The target is a DUF718 domain-containing protein from Alphaproteobacteria.

Target sequence: MMAAMNIVRMRVKPEREAEWLRFHRERDIGDFEGMTSLRVIRIGEHEYMVLGEWISMEALAATRPTMIAALDDFRDMLEELAEGGAVTDPRSGEVVIERLP

Starting nanobody, numbered sequentially along the chain: EVQLVESGGGLVQPGGSLRLSCAASDYTFSIYRMGWYRQAPGKGREFVAAIDYSGYTKYADSVKGRFTISRDNSKNTVYLQMNSLRAEDTAVYYCAASDPLFGNDVYWGQGTQVTVSS

Predicted complex (target, then binder):
């Protein structure tokens, strides 16, 4: 099985940023079967990427209902990223090269 | 890959109505954000309406109160009910689908022509 990652860029409403960070800090990641890590990185003013690592693309795909539920919990904290109301900018894929020191 | 096929376009008089349909080929349709965009001659593609997996809808200001987006997940189909049509609604209407979780690719249909004229 090849590992997989998903990466989601989001902008957070300034007044909800502490709440959004707290949500990610406190949520139970055990509900994500097959997830091996979760990282939240700041990439600009009120702008973040949430990075998940998974044992496989199959495990990532199977978590869709859980991920949709999580998005519902914080959707109203997010800014629109584009005309038309999208609040997420996602990418995902297989890990094809892994190098560890 | 998602294939999208629009239908229901045509010629209509001002004040008339049309219903557009967009059929999707993918069983994951129910989780996609679905939308309608339009492009008039000499203009860029503009947002018309969107509906997400939870049923949340958004409309361009120019169509609010006249257009209604809906989805039927059992038929993998999204609809745009267009009422009180105006000449400025004349455009090619495109269906679009995007995955809110795993990819930023937007899948587009081929478009269906809507013409509003006397």
């Amino acid at each position: 099985m090849m590992a997989a990652m998903n990466i989601v860029r989001m902008r957070v409403k300034p007044e909800r940023e502490a709440e959004w960070l707290r949500f990610h800090r406190e949520r139970d990641i055990g509900d994500f079967e097959g997830m091996t890590s979760l990282r939240v990185i700041r990439i600009g003013e009120h702008e973040y990427m949430v990075l998940g690592e998974w044992i496989s693309m199959e495990a990532l795909a199977a978590t869709r209902p859980t991920m949709i539920a999580a998005l519902d919990d914080f959707r109203d904290m997010l800014e629109e990223l584009a005309e038309g109301g999208a609040v997420t900018d996602p990418r995902s894929g297989e890990v094809v090269i892994e190098r560890l020191p | 890959e998602v294939q999208l096929v629009e239908s229901g376009g045509g010629l209509v008089q001002p004040g008339g109505s049309l219903r557009l349909s967009c059929a999707a080929s993918d069983y994951t349709f129910s989780i996609y954000r679905m939308g309608w965009y339009r492009q008039a001659p000499g203009k860029g593609r503009e947002f018309v309406a969107a509906i997400d997996y939870s049923g949340y809808t958004k409309y361009a200001d120019s169509v609010k109160g006249r257009f209604t987006i809906s989805r039927d997940n059992s038929k993998n189909t999204v609809y745009l009910q267009m009422n009180s049509l105006r000449a400025e609604d004349t455009a090619v209407y495109y269906c679009a689908a995007s995955d809110p979780l795993f990819g930023n690719d937007v899948y587009w249909g081929q478009g269906t022509q809507v013409t509003v004229s006397s």

All structures and binding changes here are computational predictions, and none has been checked by measurement.

Round 1 makes the mutation F102I in the binder's CDR3. F102 rests against the target's helix residues L60, A61, R64 and M67, while its backbone hydrogen-bonds to S92 on a strand. With this swap, predicted affinity is about preserved, and the starting sequence remains the working design. Isoleucine gives up A61 and part of the bonding to S92 but keeps the other contacts, so an aromatic ring seems dispensable here.

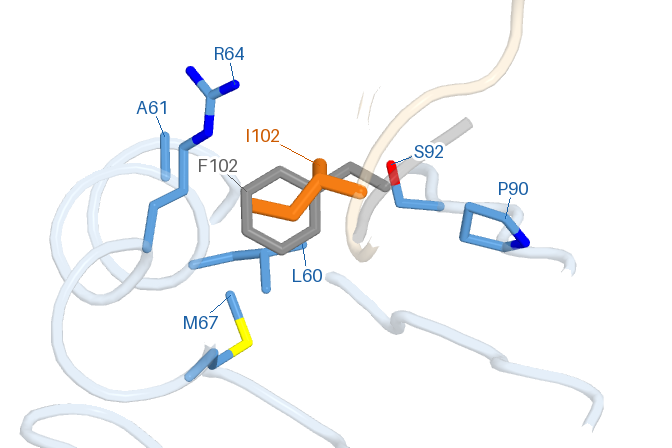
F102I, with the old side chain in gray, the new one in orange and target residues including L60, R64, M67 and S92 in blue. Here and below, any dashes link polar atoms that lie close in one sampled model; the discussion ignores those that don't recur across predictions.

Round 2 tries I31V/R33S/P100G/N104Q. In CDR1, I31 touches the target's R64, and R33 hydrogen-bonds to the backbone of G84. In CDR3, P100 and N104 bond to the target's T88 to P90 stretch. This variant is predicted to fall far short of the working design. No reliable pose emerges, so no single mutation can be blamed, though trading rigid proline for glycine may loosen the loop.

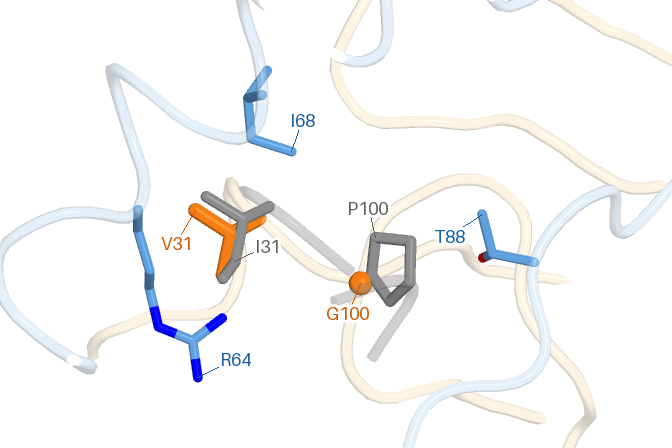
I31V and P100G laid onto the earlier pose, near target residues R64, I68 and T88.

Round 3 pairs R33K/D99E. The binder's R33 lies against the target loop at G84 and A86, and its D99 forms a salt bridge with the target's R64. The result is probably far looser than the working design, with no dependable structure to inspect. Both charges are conserved, which suggests that side-chain length or shape matters at one or both positions.

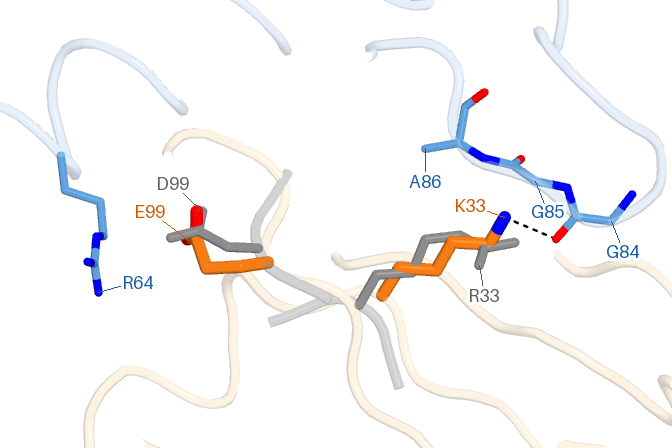
R33K and D99E beside target residues R64, G84 and A86.

Round 4 tests F102L/G103S. F102 sits between the target's helix and S92, and G103 only grazes P90 and R91. With both mutations, the modelled complex seems more tightly bound, and it becomes the working design. L102 keeps the target's L60, R64 and M67 along with the full backbone pairing to S92, while S103 merely brushes P90. Leucine may fit better, or serine may steady the loop, but their effects cannot be separated.

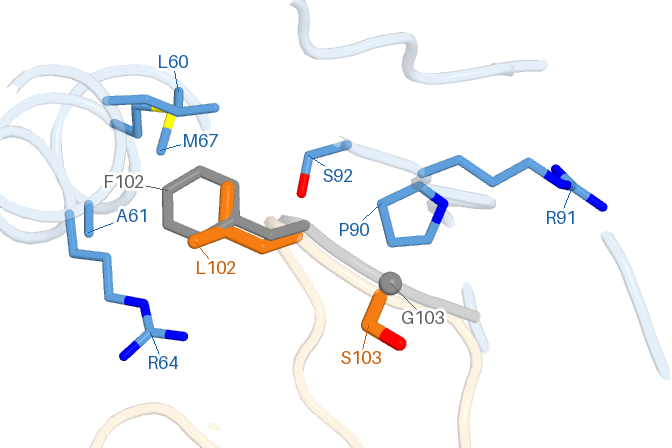
F102L and G103S among target residues L60, R64, M67, P90 and S92.

Round 5 brings Y56S to CDR2, where the tyrosine leans on the target's R75 and hydrogen-bonds to E80. When it enters the working design, predicted binding declines, so it is set aside. Serine hardly reaches R75 and loses the bond to E80, probably because it is too short to do the tyrosine's job in this setting.

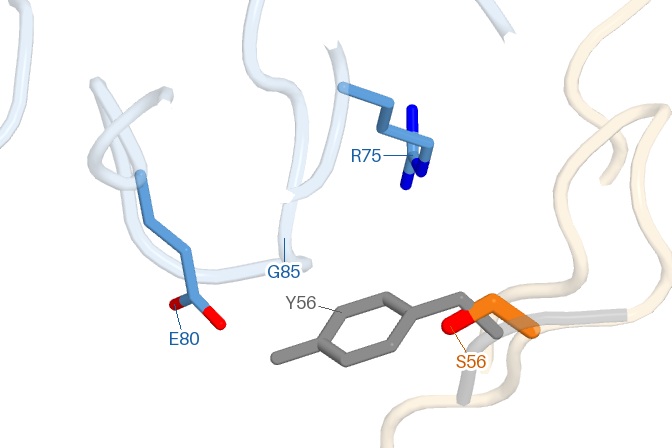
Y56S near target residues R75, E80 and G85.

Round 6 combines K58D/D99Y/L102W/N104E. The binder's K58 and D99 form salt bridges with the target's E80 and R64, while L102 and N104 pair with the backbone at S92 and P90. Predicted affinity drops steeply, and the binder finds no convincing pose. Plausible causes include facing E80 with a like charge, removing R64's acidic partner and crowding position 102.

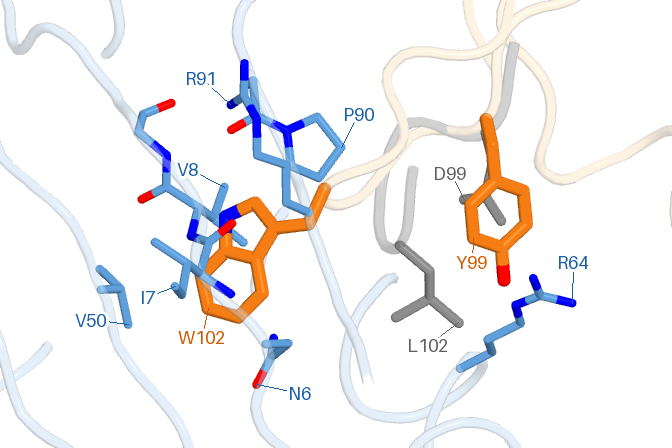
L102W and D99Y laid onto the earlier pose, with target residues including V8, R64 and P90.

Round 7 tries Y53K in CDR2. Y53 spreads across the target's helix at I68, L71 and D72. The lysine variant is expected to underperform the working design. K53 touches only I68 and makes no salt bridge with D72. Meanwhile, the binder's D52 ends up near that like-charged residue, and its Y56 loses the bond to E80. Lysine appears to surrender packing without gaining a polar partner.

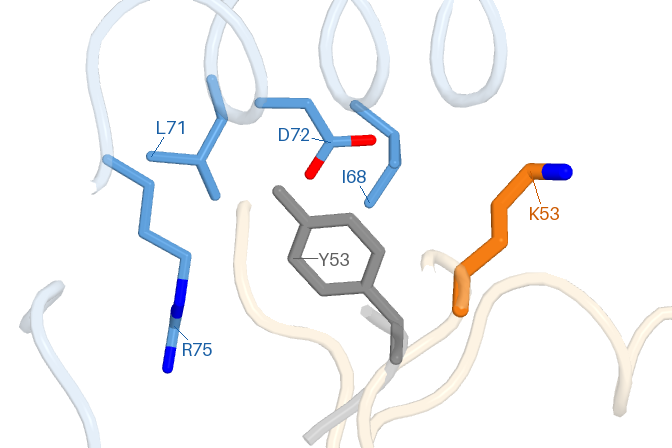
Y53K against target residues I68, L71, D72 and R75.

Round 8 makes D99Q/L102V in CDR3. D99 is paired with the target's R64, and L102 nestles against L60, R64 and M67. This one is probably much looser than the working design, and its pose is too uncertain to read. Neutral glutamine cannot form the salt bridge, and valine may underfill leucine's space, so either could be responsible.

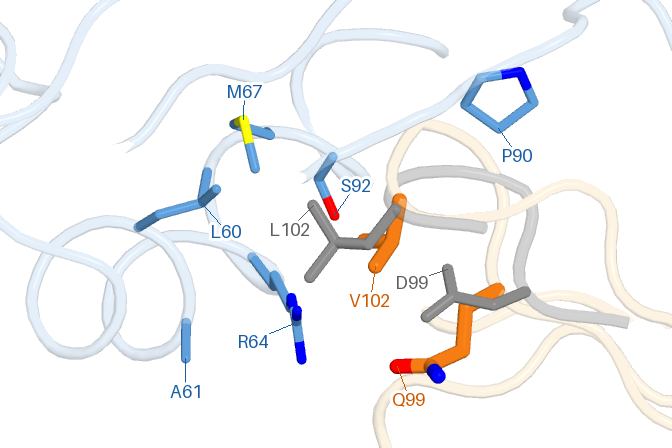
L102V and D99Q near target residues L60, R64, M67 and S92.

Round 9 tests Y53T, again replacing the ring that covers the target's I68, L71 and D72. With threonine, the predicted complex seems more tightly bound and takes over as the working design. T53 keeps I68 and hydrogen-bonds to D72 and R75. The binder's I31, D52 and P100 gain packing along the same helix, although Y56 loses its bond to E80. A short side chain with a hydroxyl may let the binder settle closer while making bonds that lysine did not.

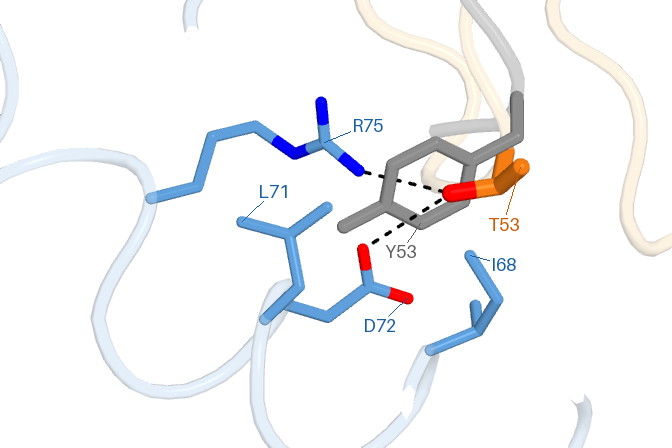
Y53T against target residues I68, L71, D72 and R75.

Round 10 introduces S54R/P100L/L101M/L102V. The binder's S54 touches the target's D72, P100 covers I68 and L71, L101 meets M67 and I68, and L102 contacts L60, R64 and S92. When all four go in, predicted binding declines sharply. R54 gains no salt bridge, L100 keeps proline's contacts, M101 trades I68 for V8 and L71, and V102 loses its packing on S92. The binder's N104 also loses its bond to D89. These modest shifts do not clearly explain so large a drop.

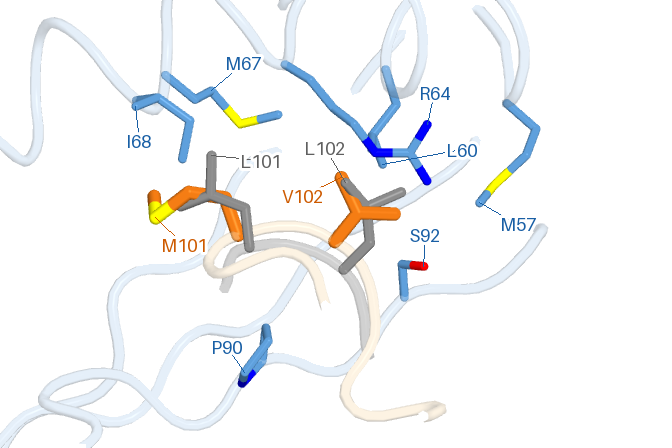
L101M and L102V among target residues including L60, R64, M67, I68 and S92.

Round 11 reverses a charge with R33E. The binder's R33 bonds to the target's G84 backbone and touches A86. Predicted affinity falls a long way, and the mutation is not kept. E33 forms a salt bridge with the target's R75, but the old loop contacts vanish, as does the binder's F47 contact with E83. The binder's D52 already pairs with R75, so the two acids may be crowding one partner.

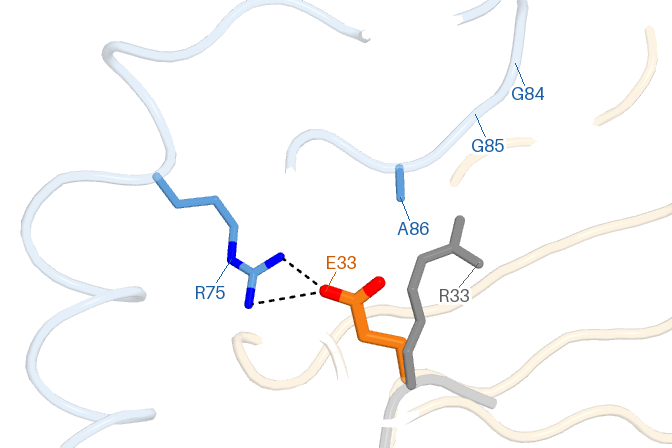
R33E near target residues R75, G84 and A86.

Round 12 tries I31V/R33E/D52F/Y56S. I31 lies on the target's R64, P65 and I68, R33 holds G84, D52 pairs with R75, and Y56 now only skims E80. This binder is predicted to outperform the working design and replaces it. V31 keeps the same contacts, E33 takes over the salt bridge to R75, and F52 packs on R75 and G85.

Two of these mutations fared worse alone, so context matters. Removing D52 plausibly leaves E33 free to pair with R75, and Y56 may be cheaper to lose now that its bond to E80 is gone. The gain still belongs to the whole set.

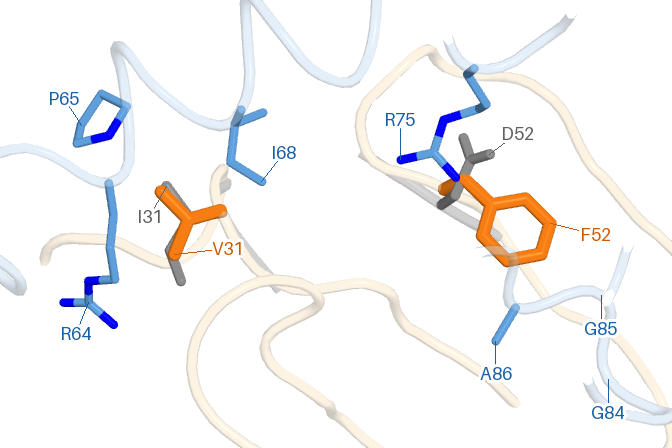
I31V and D52F with target residues including R64, P65, I68, R75 and G85.

Round 13 restores two original residues with F52D/L102F. F52 lies against the target's R75 and G85, and L102 against L60, R64 and S92. The pair is probably looser than the working design. D52 regains its salt bridge to R75 but loses G85, while F102 trades R64 for the target's M57. The result fits the idea that acids at both 33 and 52 are unfavorable, though the change at 102 may contribute.

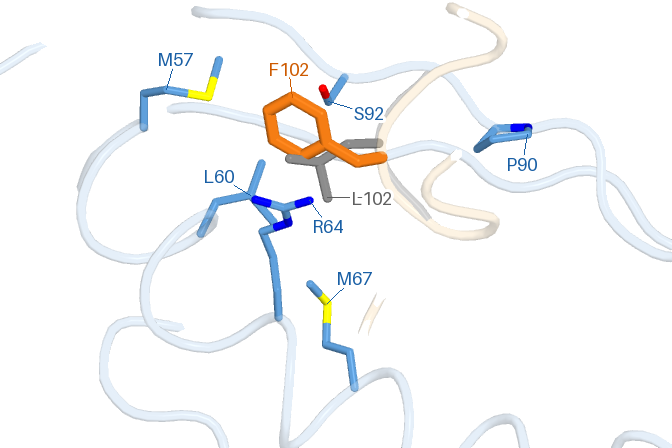
L102F among target residues M57, L60, R64 and S92.

Round 14 tests F52R/L101I/L102E/S103N. F52 covers the target's R75, L101 and L102 sit against the helix around R64 and M67, and S103 brushes P90. With these mutations, the modelled complex seems far more loosely bound and has no trustworthy pose. An arginine facing R75 and a glutamate beside greasy L60 are both reasonable suspects.

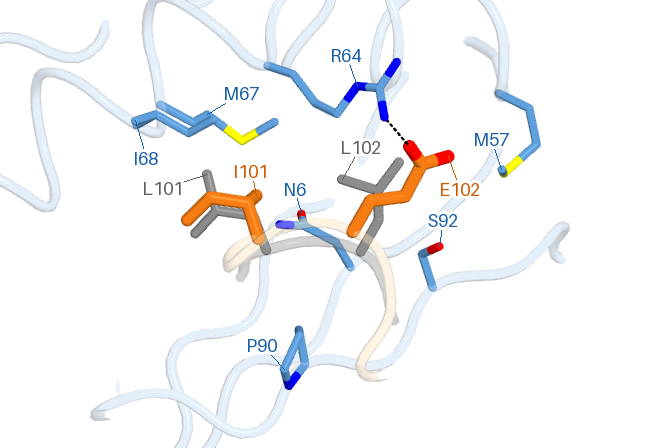
L102E and L101I near target residues including N6, R64, M67 and I68.

Round 15 makes V106P, at a CDR3 position with no lasting contact with the target. When it is introduced, predicted binding improves, and it joins the working design. Proline makes no steady contact either, so contacts do not explain the gain. It may stiffen the base of the loop in a shape suited to binding.

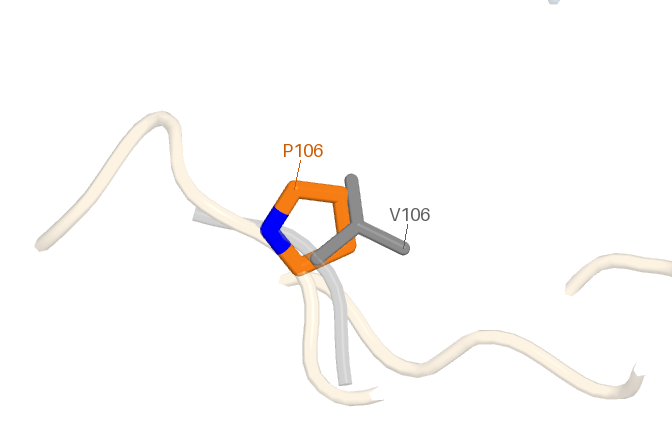
V106P, with no target residue close enough to be drawn.

Round 16 tries S103W, where the binder's serine just grazes the target's P90. Predicted affinity falls sharply, no credible pose is found, and serine stays. Even a lightly touching position may lack room for tryptophan, whose bulk could disturb the backbone bonds made by its neighbors L102 and N104.

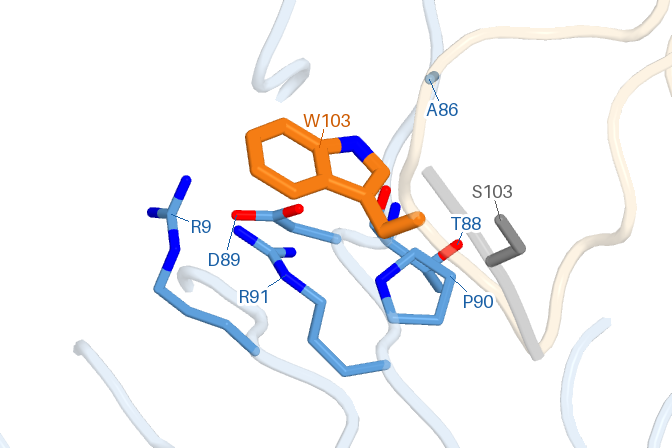
S103W laid onto the earlier pose, near target residues D89, P90 and R91.

The best design is the one from round 15, carrying I31V/R33E/D52F/Y53T/Y56S/F102L/G103S/V106P. It is predicted to bind far better than the start, with a confidently modelled interface.

Its sequence: EVQLVESGGGLVQPGGSLRLSCAASDYTFSVYEMGWYRQAPGKGREFVAAIFTSGSTKYADSVKGRFTISRDNSKNTVYLQMNSLRAEDTAVYYCAASDPLLSNDPYWGQGTQVTVSS

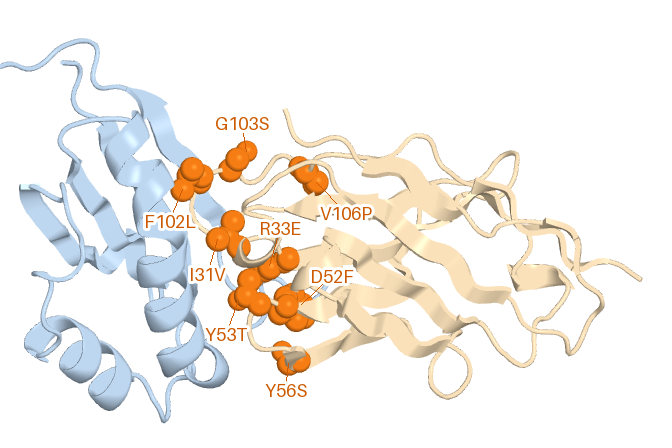
The whole final complex, with the target in pale blue, the binder in pale orange and the changed side chains as orange spheres.

The predictions favor a binder that covers the target's helix from L60 to R75 while CDR3 hydrogen-bonds to the backbone at T88, P90 and S92. The helix's nonpolar surface suits the binder's V31, P100, L101 and L102. Position 103 seems best kept small, and proline helps at 106 without a steady contact. At 53, threonine does better than tyrosine or lysine, bonding to the target's D72 and R75.

The target's charged residues appear to want well-placed partners: D99 for R64, K58 for E80, and E33 for R75, with F52 packed alongside. Every variant that replaced D99, K58 or N104 lost its pose, although none changed these alone.

The predictions argue against acids at both 33 and 52, tryptophan at 103, and shortening Y56 while it still bonds to E80. Valine, tryptophan and glutamate at 102 appear only in combinations that fared far worse, so leucine is the best-supported choice there.